# Design review: a minibinder for a Salmonella type III secretion protein

A methionine in a surface loop is the landmark of this site on a type III secretion protein from Salmonella. Side chains from two helices of a 63-residue minibinder gather around it.

Target sequence: MPLSFSSLSLNTFDGSGSIDTYTLDMLDSIRNEARPADGGTGSTEIQVQLSDVLYQVCHRPDKGLFNVVPLCEPGLDRFSCQVREGNAKKLAKELNISWKIDLCNFQVESGSFACSEEYLTCPITMAIPTNGIFVKASSRSDVCHLFDKEAFFNVLSLELRHPLSQEPIRSDMIVRKSECYFNTERDCFTLR

Starting binder: MRRELAEEIRRNLETKKFSRSQLERWLPSLSYIIERLEKQGREEDAEAFKENYYYVKRLLEKQ

Computed backbone of the complex, before any changes:
Amino acid sequence: MPLSFSSLSLNTFDGSGSIDTYTLDMLDSIRNEARPADGGTGSTEIQVQLSDVLYQVCHRPDKGLFNVVPLCEPGLDRFSCQVREGNAKKLAKELNISWKIDLCNFQVESGSFACSEEYLTCPITMAIPTNGIFVKASSRSDVCHLFDKEAFFNVLSLELRHPLSQEPIRSDMIVRKSECYFNTERDCFTLR
Amino acid sequence: MRRELAEEIRRNLETKKFSRSQLERWLPSLSYIIERLEKQGREEDAEAFKENYYYVKRLLEKQ
């Protein structure tokens, strides 16, 4: 992949540990540029410029992960390199969360689950979602919560934490519709 | 954070019926949003969510 023609230059990178509206557009652009040319499972690699810093972004679609490495010039002091490494880790986390949300969201339809409509109501919007997403309460929990996709995006713009458990959000907490079922003994959604 | 979310929540609270269990589950979600908005100095945005929070609390007190 030629690096000079696969580069993106974006206006800002908010390293606050949150996702906001312009960050979501930026993440969308990066994902679109990192799309494999043949539509296959091969890795892709692009450069992203944020605030005069270049980052190498590698997308492994077969693993469902983005890796991000800062491109530090020779002679850059250790503290500046560490700051750039931290920003790269935040970007990777945001890319992976955003990608899982896009991959795992689904249209919520009446009767899709063995539950009453009470359990389909998003705890953020207080309505049944049009487009839903299952999010584990934590990486170690089998309990899943159904959210409206857009409301969940909005809450992540405040902080990258689960709105109910307040655990840090990780991309492996976002799971596909097919991985969950309504457990009538526990009155909640759980992993299969 | 989209400002329309607080109005969407208010509309849902005013037009739908909810169980005590649902209302109790939602207070932490609203409280979290309010806390984060206040910590970021976004007091006007937070006020709209506070109105929703107090509305839910009043509903719970009636049950």
């Amino acid at each position: 992949m030629p690096l000079s023609f696969s580069s993106l230059s974006l206006n800002t990178f908010d390293g606050s540990g949150s996702i906001d509206t312009y960050t979501l557009d930026m993440l969308d652009s990066i994902r679109n540029e990192a799309r494999p040319a043949d539509g296959g499972t091969g890795s892709t690699e692009i450069q992203v410029q944020l605030s005069d810093v270049l980052y190498q972004v590698c997308h492994r679609p077969d693993k469902g992960l983005f890796n991000v490495v800062p491109l530090c010039e020779p002679g850059l002091d250790r503290f500046s390199c560490q700051v750039r490494e931290g920003n790269a880790k935040k970007l990777a986390k945001e890319l992976n969360i955003s990608w899982k949300i896009d991959l795992c969201n689904f249209q919520v339809e009446s009767g899709s689950f063995a539950c009453s409509e009470e359990y389909l109501t998003c705890p953020i919007t207080m309505a049944i979602p049009t487009n839903g997403i299952f999010v584990k309460a934590s990486s170690r929990s089998d309990v899943c919560h159904l959210f409206d996709k857009e409301a969940f995006f909005n809450v992540l713009s405040l902080e990258l934490r689960h709105p109910l458990s307040q655990e840090p959000i990780r991309s492996d907490m976002i799971v596909r519709k097919s991985e969950c079922y309504f457990n009538t003994e526990r009155d909640c959604f759980t992993l299969r | 954070m989209r400002r329309e979310l607080a109005e969407e929540i208010r509309r849902n609270l005013e037009t739908k019926k909810f169980s005590r269990s649902q209302l109790e589950r939602w207070l932490p979600s609203l409280s979290y949003i309010i806390e984060r908005l206040e910590k970021q100095g976004r007091e006007e945005d937070a006020e709209a969510f506070k109105e929703n929070y107090y509305y839910v609390k009043r509903l719970l007190e009636k049950q």

All structures and binding outcomes here come from computed predictions, and none has been measured.

The methionine is target Met126, which follows Pro123, Ile124 and Thr125 in the same loop. Nearby, a target helix presents Asn154, Val155 and Leu158, and charged residues including Glu118, Glu159 and Arg161 border the site. Each design makes substitutions in the parent sequence, meaning the best binder up to that point.

Design 1. M1F replaces the binder's first residue, which rests against target Asn154, Val155 and Leu158 and makes a backbone hydrogen bond to Ser157. Carrying M1F, the binder is predicted to bind about as well as the parent sequence, which is kept. Phenylalanine meets the same three residues without the hydrogen bond, suggesting that either hydrophobic side chain can serve here.

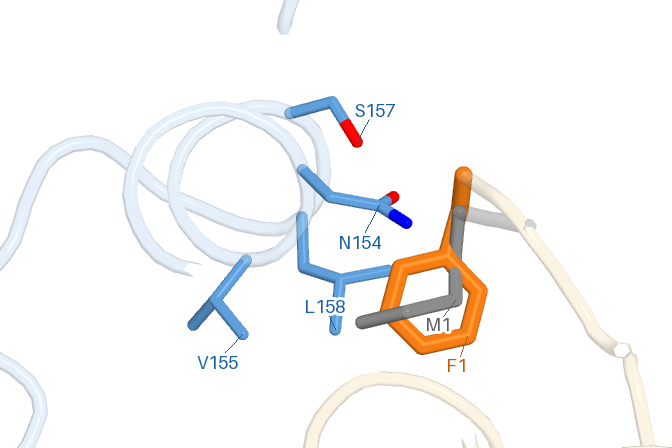
M1F beside target Asn154, Val155, Ser157 and Leu158, with the old side chain in gray, the new one in orange and the target's residues in blue. Here and below, any dashes link polar atoms that lie close in one sampled model; the description keeps to bonds found in a majority of the models.

Design 2. I33N changes a helix 2 isoleucine that lies against target Val155 and Leu158. Once it is made, the binder is expected to grip the target far more loosely than the parent sequence does, and the substitution is dropped. The binder can no longer be placed on the target with confidence. A likely reason is that a polar amide gives up water here and gains little from the nonpolar side chains opposite.

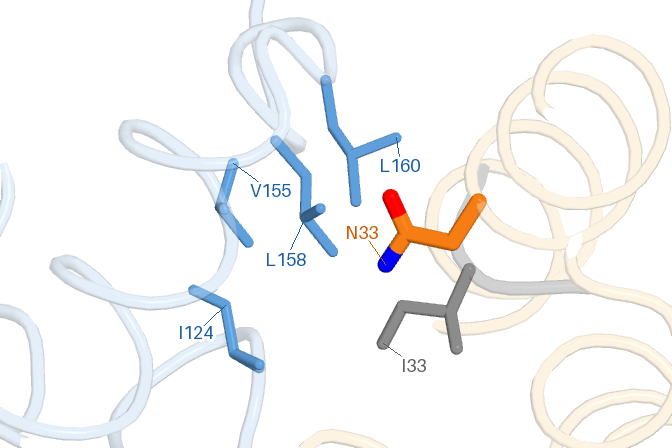
I33N with target Ile124, Val155, Leu158 and Leu160.

Design 3. R2Y+W26Q+S31A alters both helices. In helix 1, Arg2 touches target Asn154; in helix 2, Trp26 covers target Thr121, Pro123 and Met126, while Ser31 has no consistent partner. The prediction is that the combination likely enhances binding, and it becomes the parent sequence. Binder Tyr2 lies against target Asn154 and Leu158 and hydrogen-bonds to the Asn154 backbone. Binder Gln26 stays on target Met126 and bonds to the backbone of Ile124, while binder Ala31 remains unengaged. Elsewhere, binder Gln22 gains a hydrogen bond to target Thr121, and binder Met1 and Leu5 shed some hydrophobic contact. The new interactions at positions 2 and 26 could explain the gain, but no substitution can be credited alone.

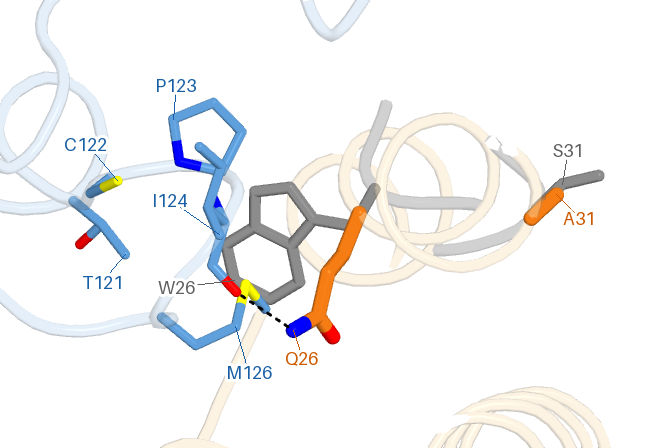
W26Q and S31A with the target loop, including Thr121, Pro123, Ile124 and Met126.

Design 4. Q22E+Y32R+Q40E places three charges on helix 2. Binder Gln22 hydrogen-bonds to target Thr121 and the Glu118 backbone, Tyr32 contacts target Val155, Arg161 and Gln166, and Gln40 bonds to the backbone of target Leu158. For predicted binding, the set is very harmful, and the parent sequence stays. Binder Arg32 forms a salt bridge with target Glu159 but leaves Val155 and sits near the positive Arg161. Both backbone bonds disappear, plausibly because glutamate lacks glutamine's hydrogen-bond donor, although the bond to Thr121 survives. Binder Ser19 also loses its bond to target Glu118, and Ile33 its contact with target Leu158. Together these costs probably outweigh the salt bridge.

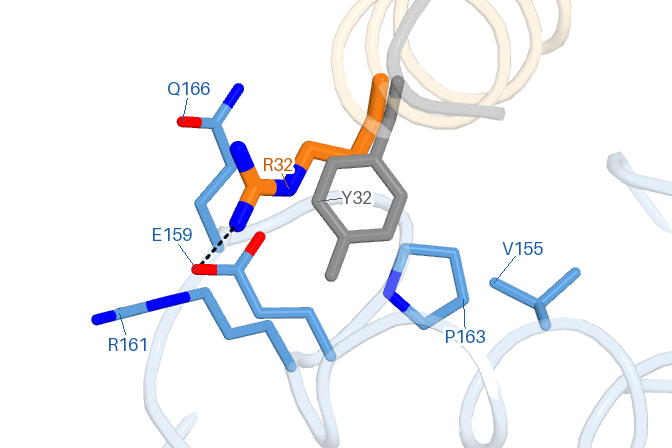
Y32R among target Val155, Glu159, Arg161, Pro163 and Gln166.

Design 5. Y2L+N12R+S21E replaces binder Tyr2, which engages target Asn154 and Leu158; Asn12 in helix 1, which touches target Met126 and bonds to the Thr125 backbone; and Ser21 in helix 2, which grazes target Glu118. Carrying all three, the binder is predicted to be much weaker than the parent sequence, so none is kept. Binder Leu2 retains only target Leu158. Binder Arg12 preserves the backbone bond but shifts from target Met126 to Ala127, and binder Glu21 brings a negative charge close to target Glu118. Lost packing, the missing hydrogen bond at position 2 and charge repulsion may all contribute.

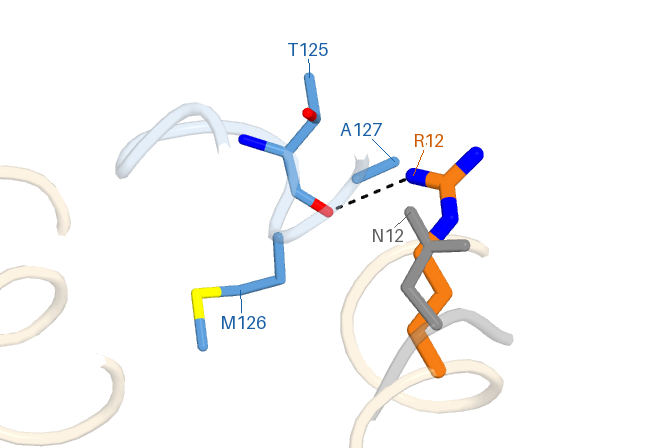
N12R beside target Thr125, Met126 and Ala127.

Design 6. S29L replaces a helix 2 serine that hydrogen-bonds to the backbone of target Pro123. Once it is made, the modelled binder holds the target more tightly than the parent sequence does, and S29L is carried forward. Leucine gives up the bond and nestles among target Pro123, Ile124 and Pro163. Among other shifts, binder Leu5 returns to target Ile124 and Tyr2 gains a bond to target Ser157, while Gln22 loses its bond to target Thr121. Covering this nonpolar patch appears to be worth more than the serine's hydrogen bond.

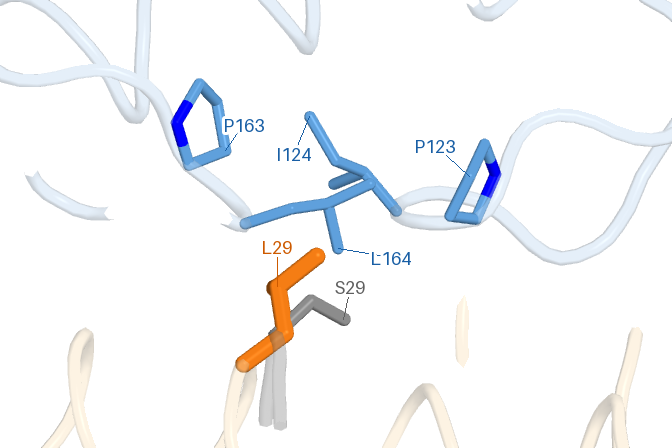
S29L with target Pro123, Ile124, Pro163 and Leu164.

Design 7. L23Q changes a helix 2 leucine that only brushes target Met126. According to the prediction, it likely has no real effect on binding, and the parent sequence stands. Glutamine makes the same glancing contact, so this position seems too peripheral for polarity to matter much.

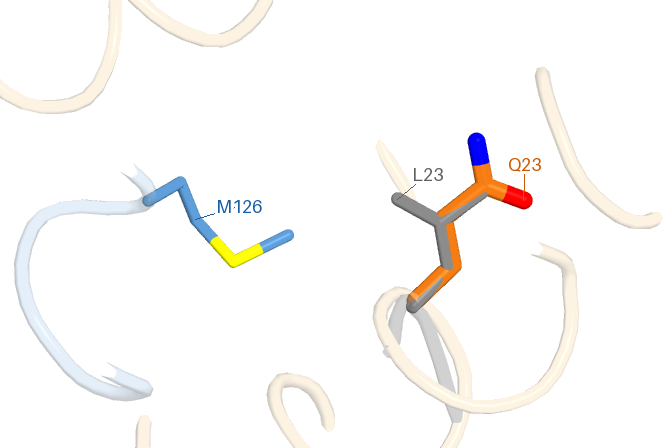
L23Q near target Met126.

Design 8. F18A+Y32W+I33V changes binder Phe18, a loop residue resting on target Met126, along with Tyr32, now against target Val155 and Gln166, and Ile33, against target Val155 and Leu158. For computed binding, the combination is inconsequential, and it is not adopted. Binder Ala18 scarcely reaches target Met126 and Val33 keeps only target Leu158, whereas Trp32 spreads across target Val155, Glu159, Arg161 and Gln166. The larger ring may offset the two smaller side chains, or each change may matter little.

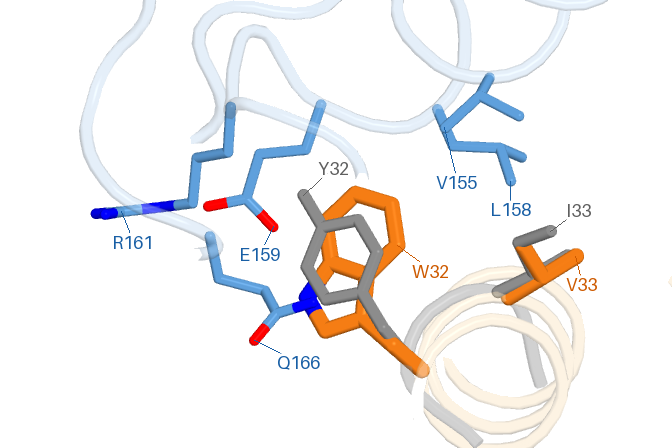
Y32W and I33V with target Val155, Leu158, Glu159, Arg161 and Gln166.

Design 9. M1F+L5I+N12R replaces binder Met1, now touching target Thr21 and Asn154; Leu5 in helix 1, against target Ile124; and Asn12, at target Thr125 and Met126. The modelling indicates that the set likely diminishes binding, and the parent sequence is retained. Binder Phe1 touches only target Asn154, Ile5 has no lasting contact, and Arg12 again trades target Met126 for Ala127. Binder Glu8, Ile9 and Leu13 also lose contacts with that loop. Because M1F alone is neutral in an earlier background, suspicion falls on the helix 1 substitutions, though neither is isolated.

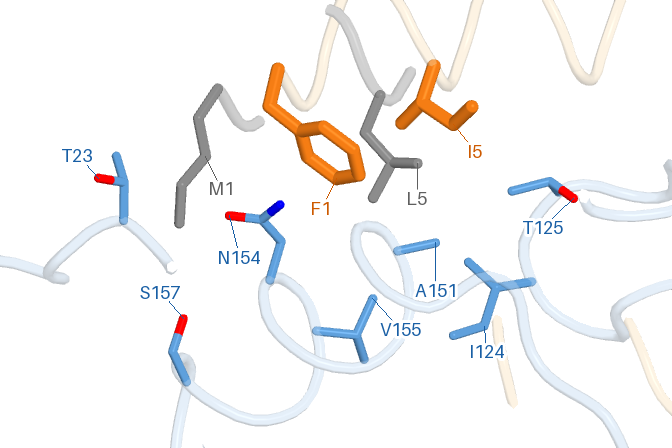
M1F and L5I with target residues including Ile124, Thr125, Asn154 and Val155.

Design 10. Q40H changes the helix 2 glutamine that bonds to the backbone of target Leu158. Carrying it, the binder is predicted to be on a par with the parent sequence, which stays. Histidine keeps that bond and adds contact with target Ile19, while binder Arg42 loses its bond to target Thr21. Histidine can also donate a hydrogen bond, which may let it stand in for glutamine.

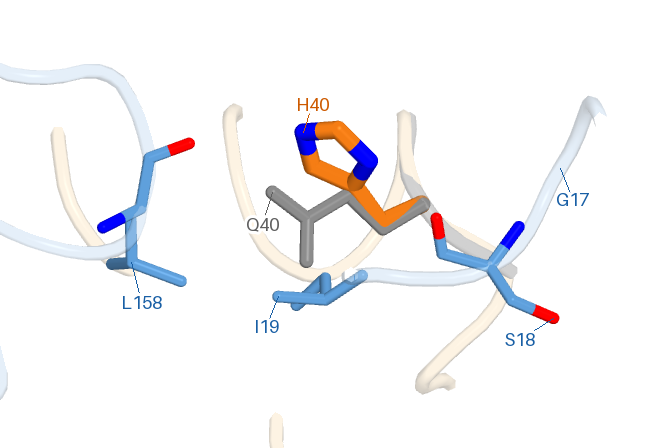
Q40H with target Gly17, Ser18, Ile19 and Leu158.

Design 11. L29W+R36N+Q40F runs along helix 2. Binder Leu29 sits among target Pro123, Ile124 and Pro163, Arg36 lies over target Leu158 and forms a salt bridge with Glu159, and Gln40 bonds to the target's Leu158 backbone. Once these substitutions are made, the expected grip is far looser than that of the parent sequence, and they are discarded. Binder Trp29 exchanges target Pro123 for Val155, Asn36 loses the salt bridge and hardly reaches target Leu158, and Phe40 touches target Leu10 and Leu158 without the hydrogen bond. The lost polar interactions are a plausible cause, and tryptophan may also be too bulky.

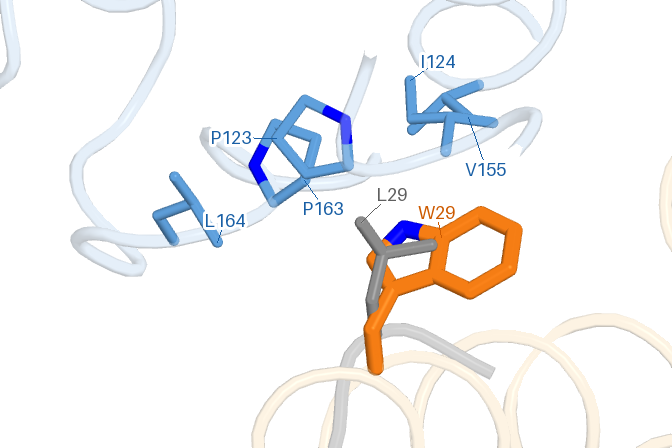
L29W with target Pro123, Ile124, Val155, Pro163 and Leu164.

Design 12. Q26L replaces the helix 2 glutamine that contacts target Met126 and bonds to the Ile124 backbone. For predicted binding it makes little difference, and Gln26 is kept. Leucine still touches target Met126 but cannot make the bond, and binder Lys16 and Leu29 lose contact with target Ala127 and Pro123, respectively. The hydrogen bond therefore looks dispensable, perhaps because a nonpolar side chain suits the methionine well enough to compensate.

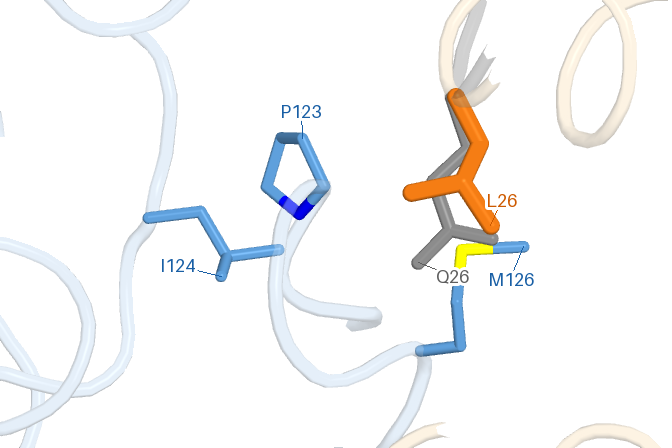
Q26L beside target Pro123, Ile124 and Met126.

Design 13. L23Y+I33Y+R36Y puts tyrosines in place of binder Leu23, at the fringe of target Met126; Ile33, on target Val155 and Leu158; and Arg36, paired with target Glu159. By the prediction, this likely diminishes binding greatly, and the parent sequence is unchanged. Binder Tyr23 finds no stable partner, Tyr33 adds target Ile124 to its contacts, and Tyr36 swaps the salt bridge for a bond to the target's Leu158 backbone. Binder Arg42 gains a salt bridge with target Asp20, but binder Leu13, Lys16 and Arg25 lose contacts. The rings may wedge the helix out of position, and losing the Glu159 pairing may add to the cost.

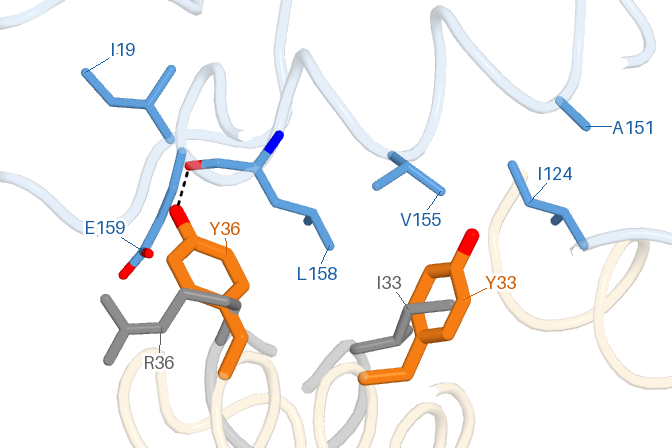
I33Y and R36Y with target residues including Ile124, Val155, Leu158 and Glu159.

Design 14. L23M replaces the binder leucine that skims target Met126. Carrying it, the modelled binder is probably no different in strength from the parent sequence, so Leu23 remains. Methionine reaches the target no better than leucine or glutamine, again suggesting a marginal position.

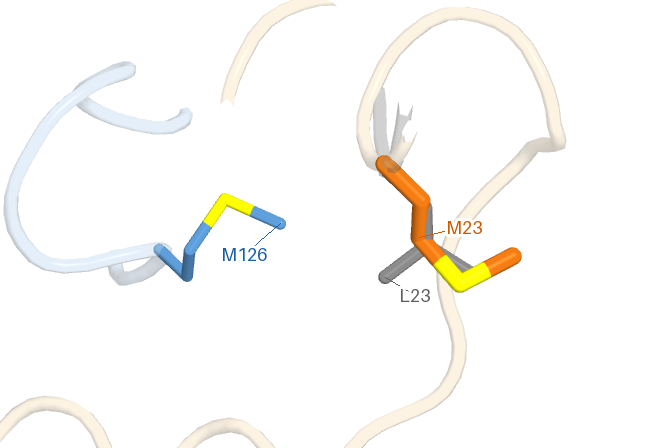
L23M near target Met126.

Design 15. M1L changes the binder's terminal methionine, which touches target Thr21 and Asn154. Once it is made, the binder is expected to hold about as tightly as the parent sequence, which is kept. Leucine retains Asn154 and lets go of Thr21, a contact that appears to contribute little.

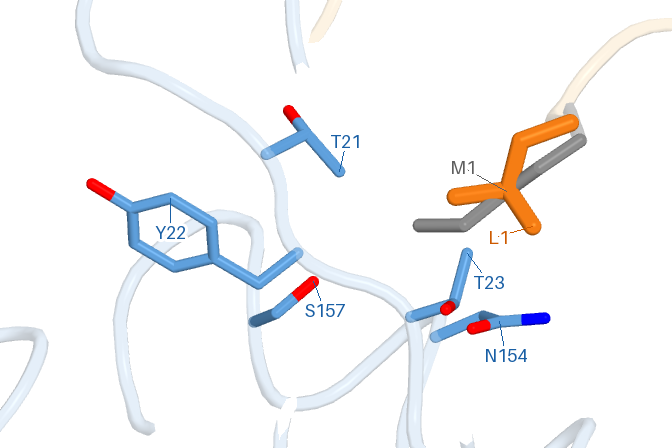
M1L with target Thr21, Tyr22, Thr23, Asn154 and Ser157.

Design 16. P28A replaces a helix 2 proline that lightly touches target Gln166. For computed binding the substitution is inconsequential, and it is not taken up. Alanine makes no persistent target contact. It generally suits a helix better than proline does, but any such advantage is not apparent here.

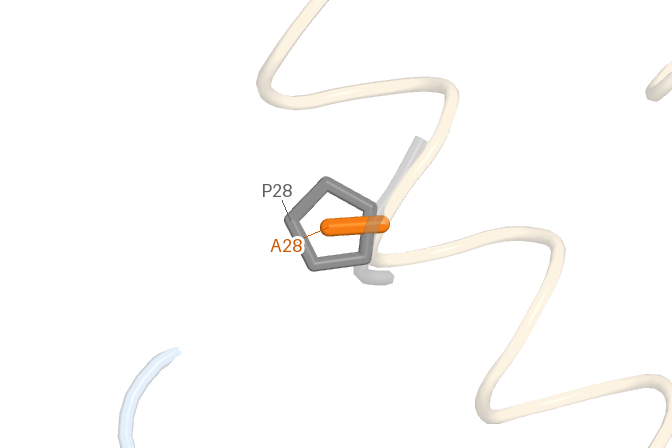
P28A, with no target residue close enough to be drawn.

The best sequence overall is design 6, which carries R2Y+W26Q+S29L+S31A relative to the start. It is predicted to bind far better than the starting binder, and its interface is modelled with confidence.

Final binder: MYRELAEEIRRNLETKKFSRSQLERQLPLLAYIIERLEKQGREEDAEAFKENYYYVKRLLEKQ

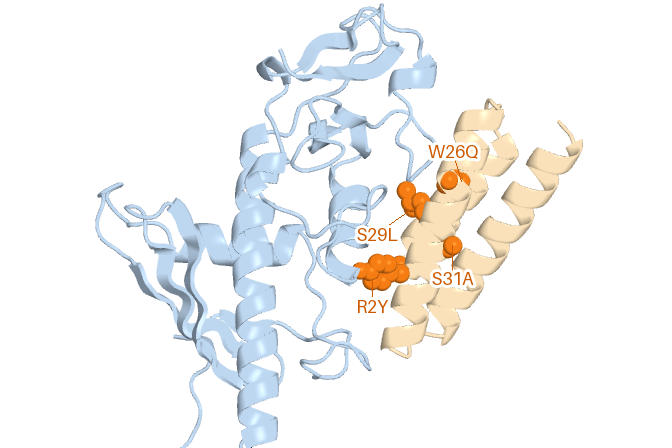
The whole final complex, with the target in pale blue, the binder in pale orange and the side chains that differ from the start as orange spheres.

For this target, the predictions favor medium-sized aliphatic side chains at the center of helix 2. The clearest evidence is for binder Leu29, against target Pro123, Ile124 and Pro163, and binder Ile33, against target Val155 and Leu158. Valine at 33 is tolerated in one combination. Around target Met126, the favored binder has hydrophobic Leu13 and Phe18, Asn12 bonded to the loop backbone, and glutamine or leucine at 26, with binder Leu5 and Ile9 covering target Ileu124's stretch of the loop.

With less certainty, since the evidence comes mostly from combined substitutions, the predictions favor binder Tyr2 at target Asn154, binder Arg36 opposite target Glu159, and hydrogen-bond donors at binder positions 22 and 40 facing the target backbone. Positions 1, 23 and 28 accept the single substitutions tried. The predictions argue most directly against polar asparagine at 33. They also suggest avoiding large aromatics at 29 and 33, arginine at 12, and like charges beside target Glu118 or Arg161.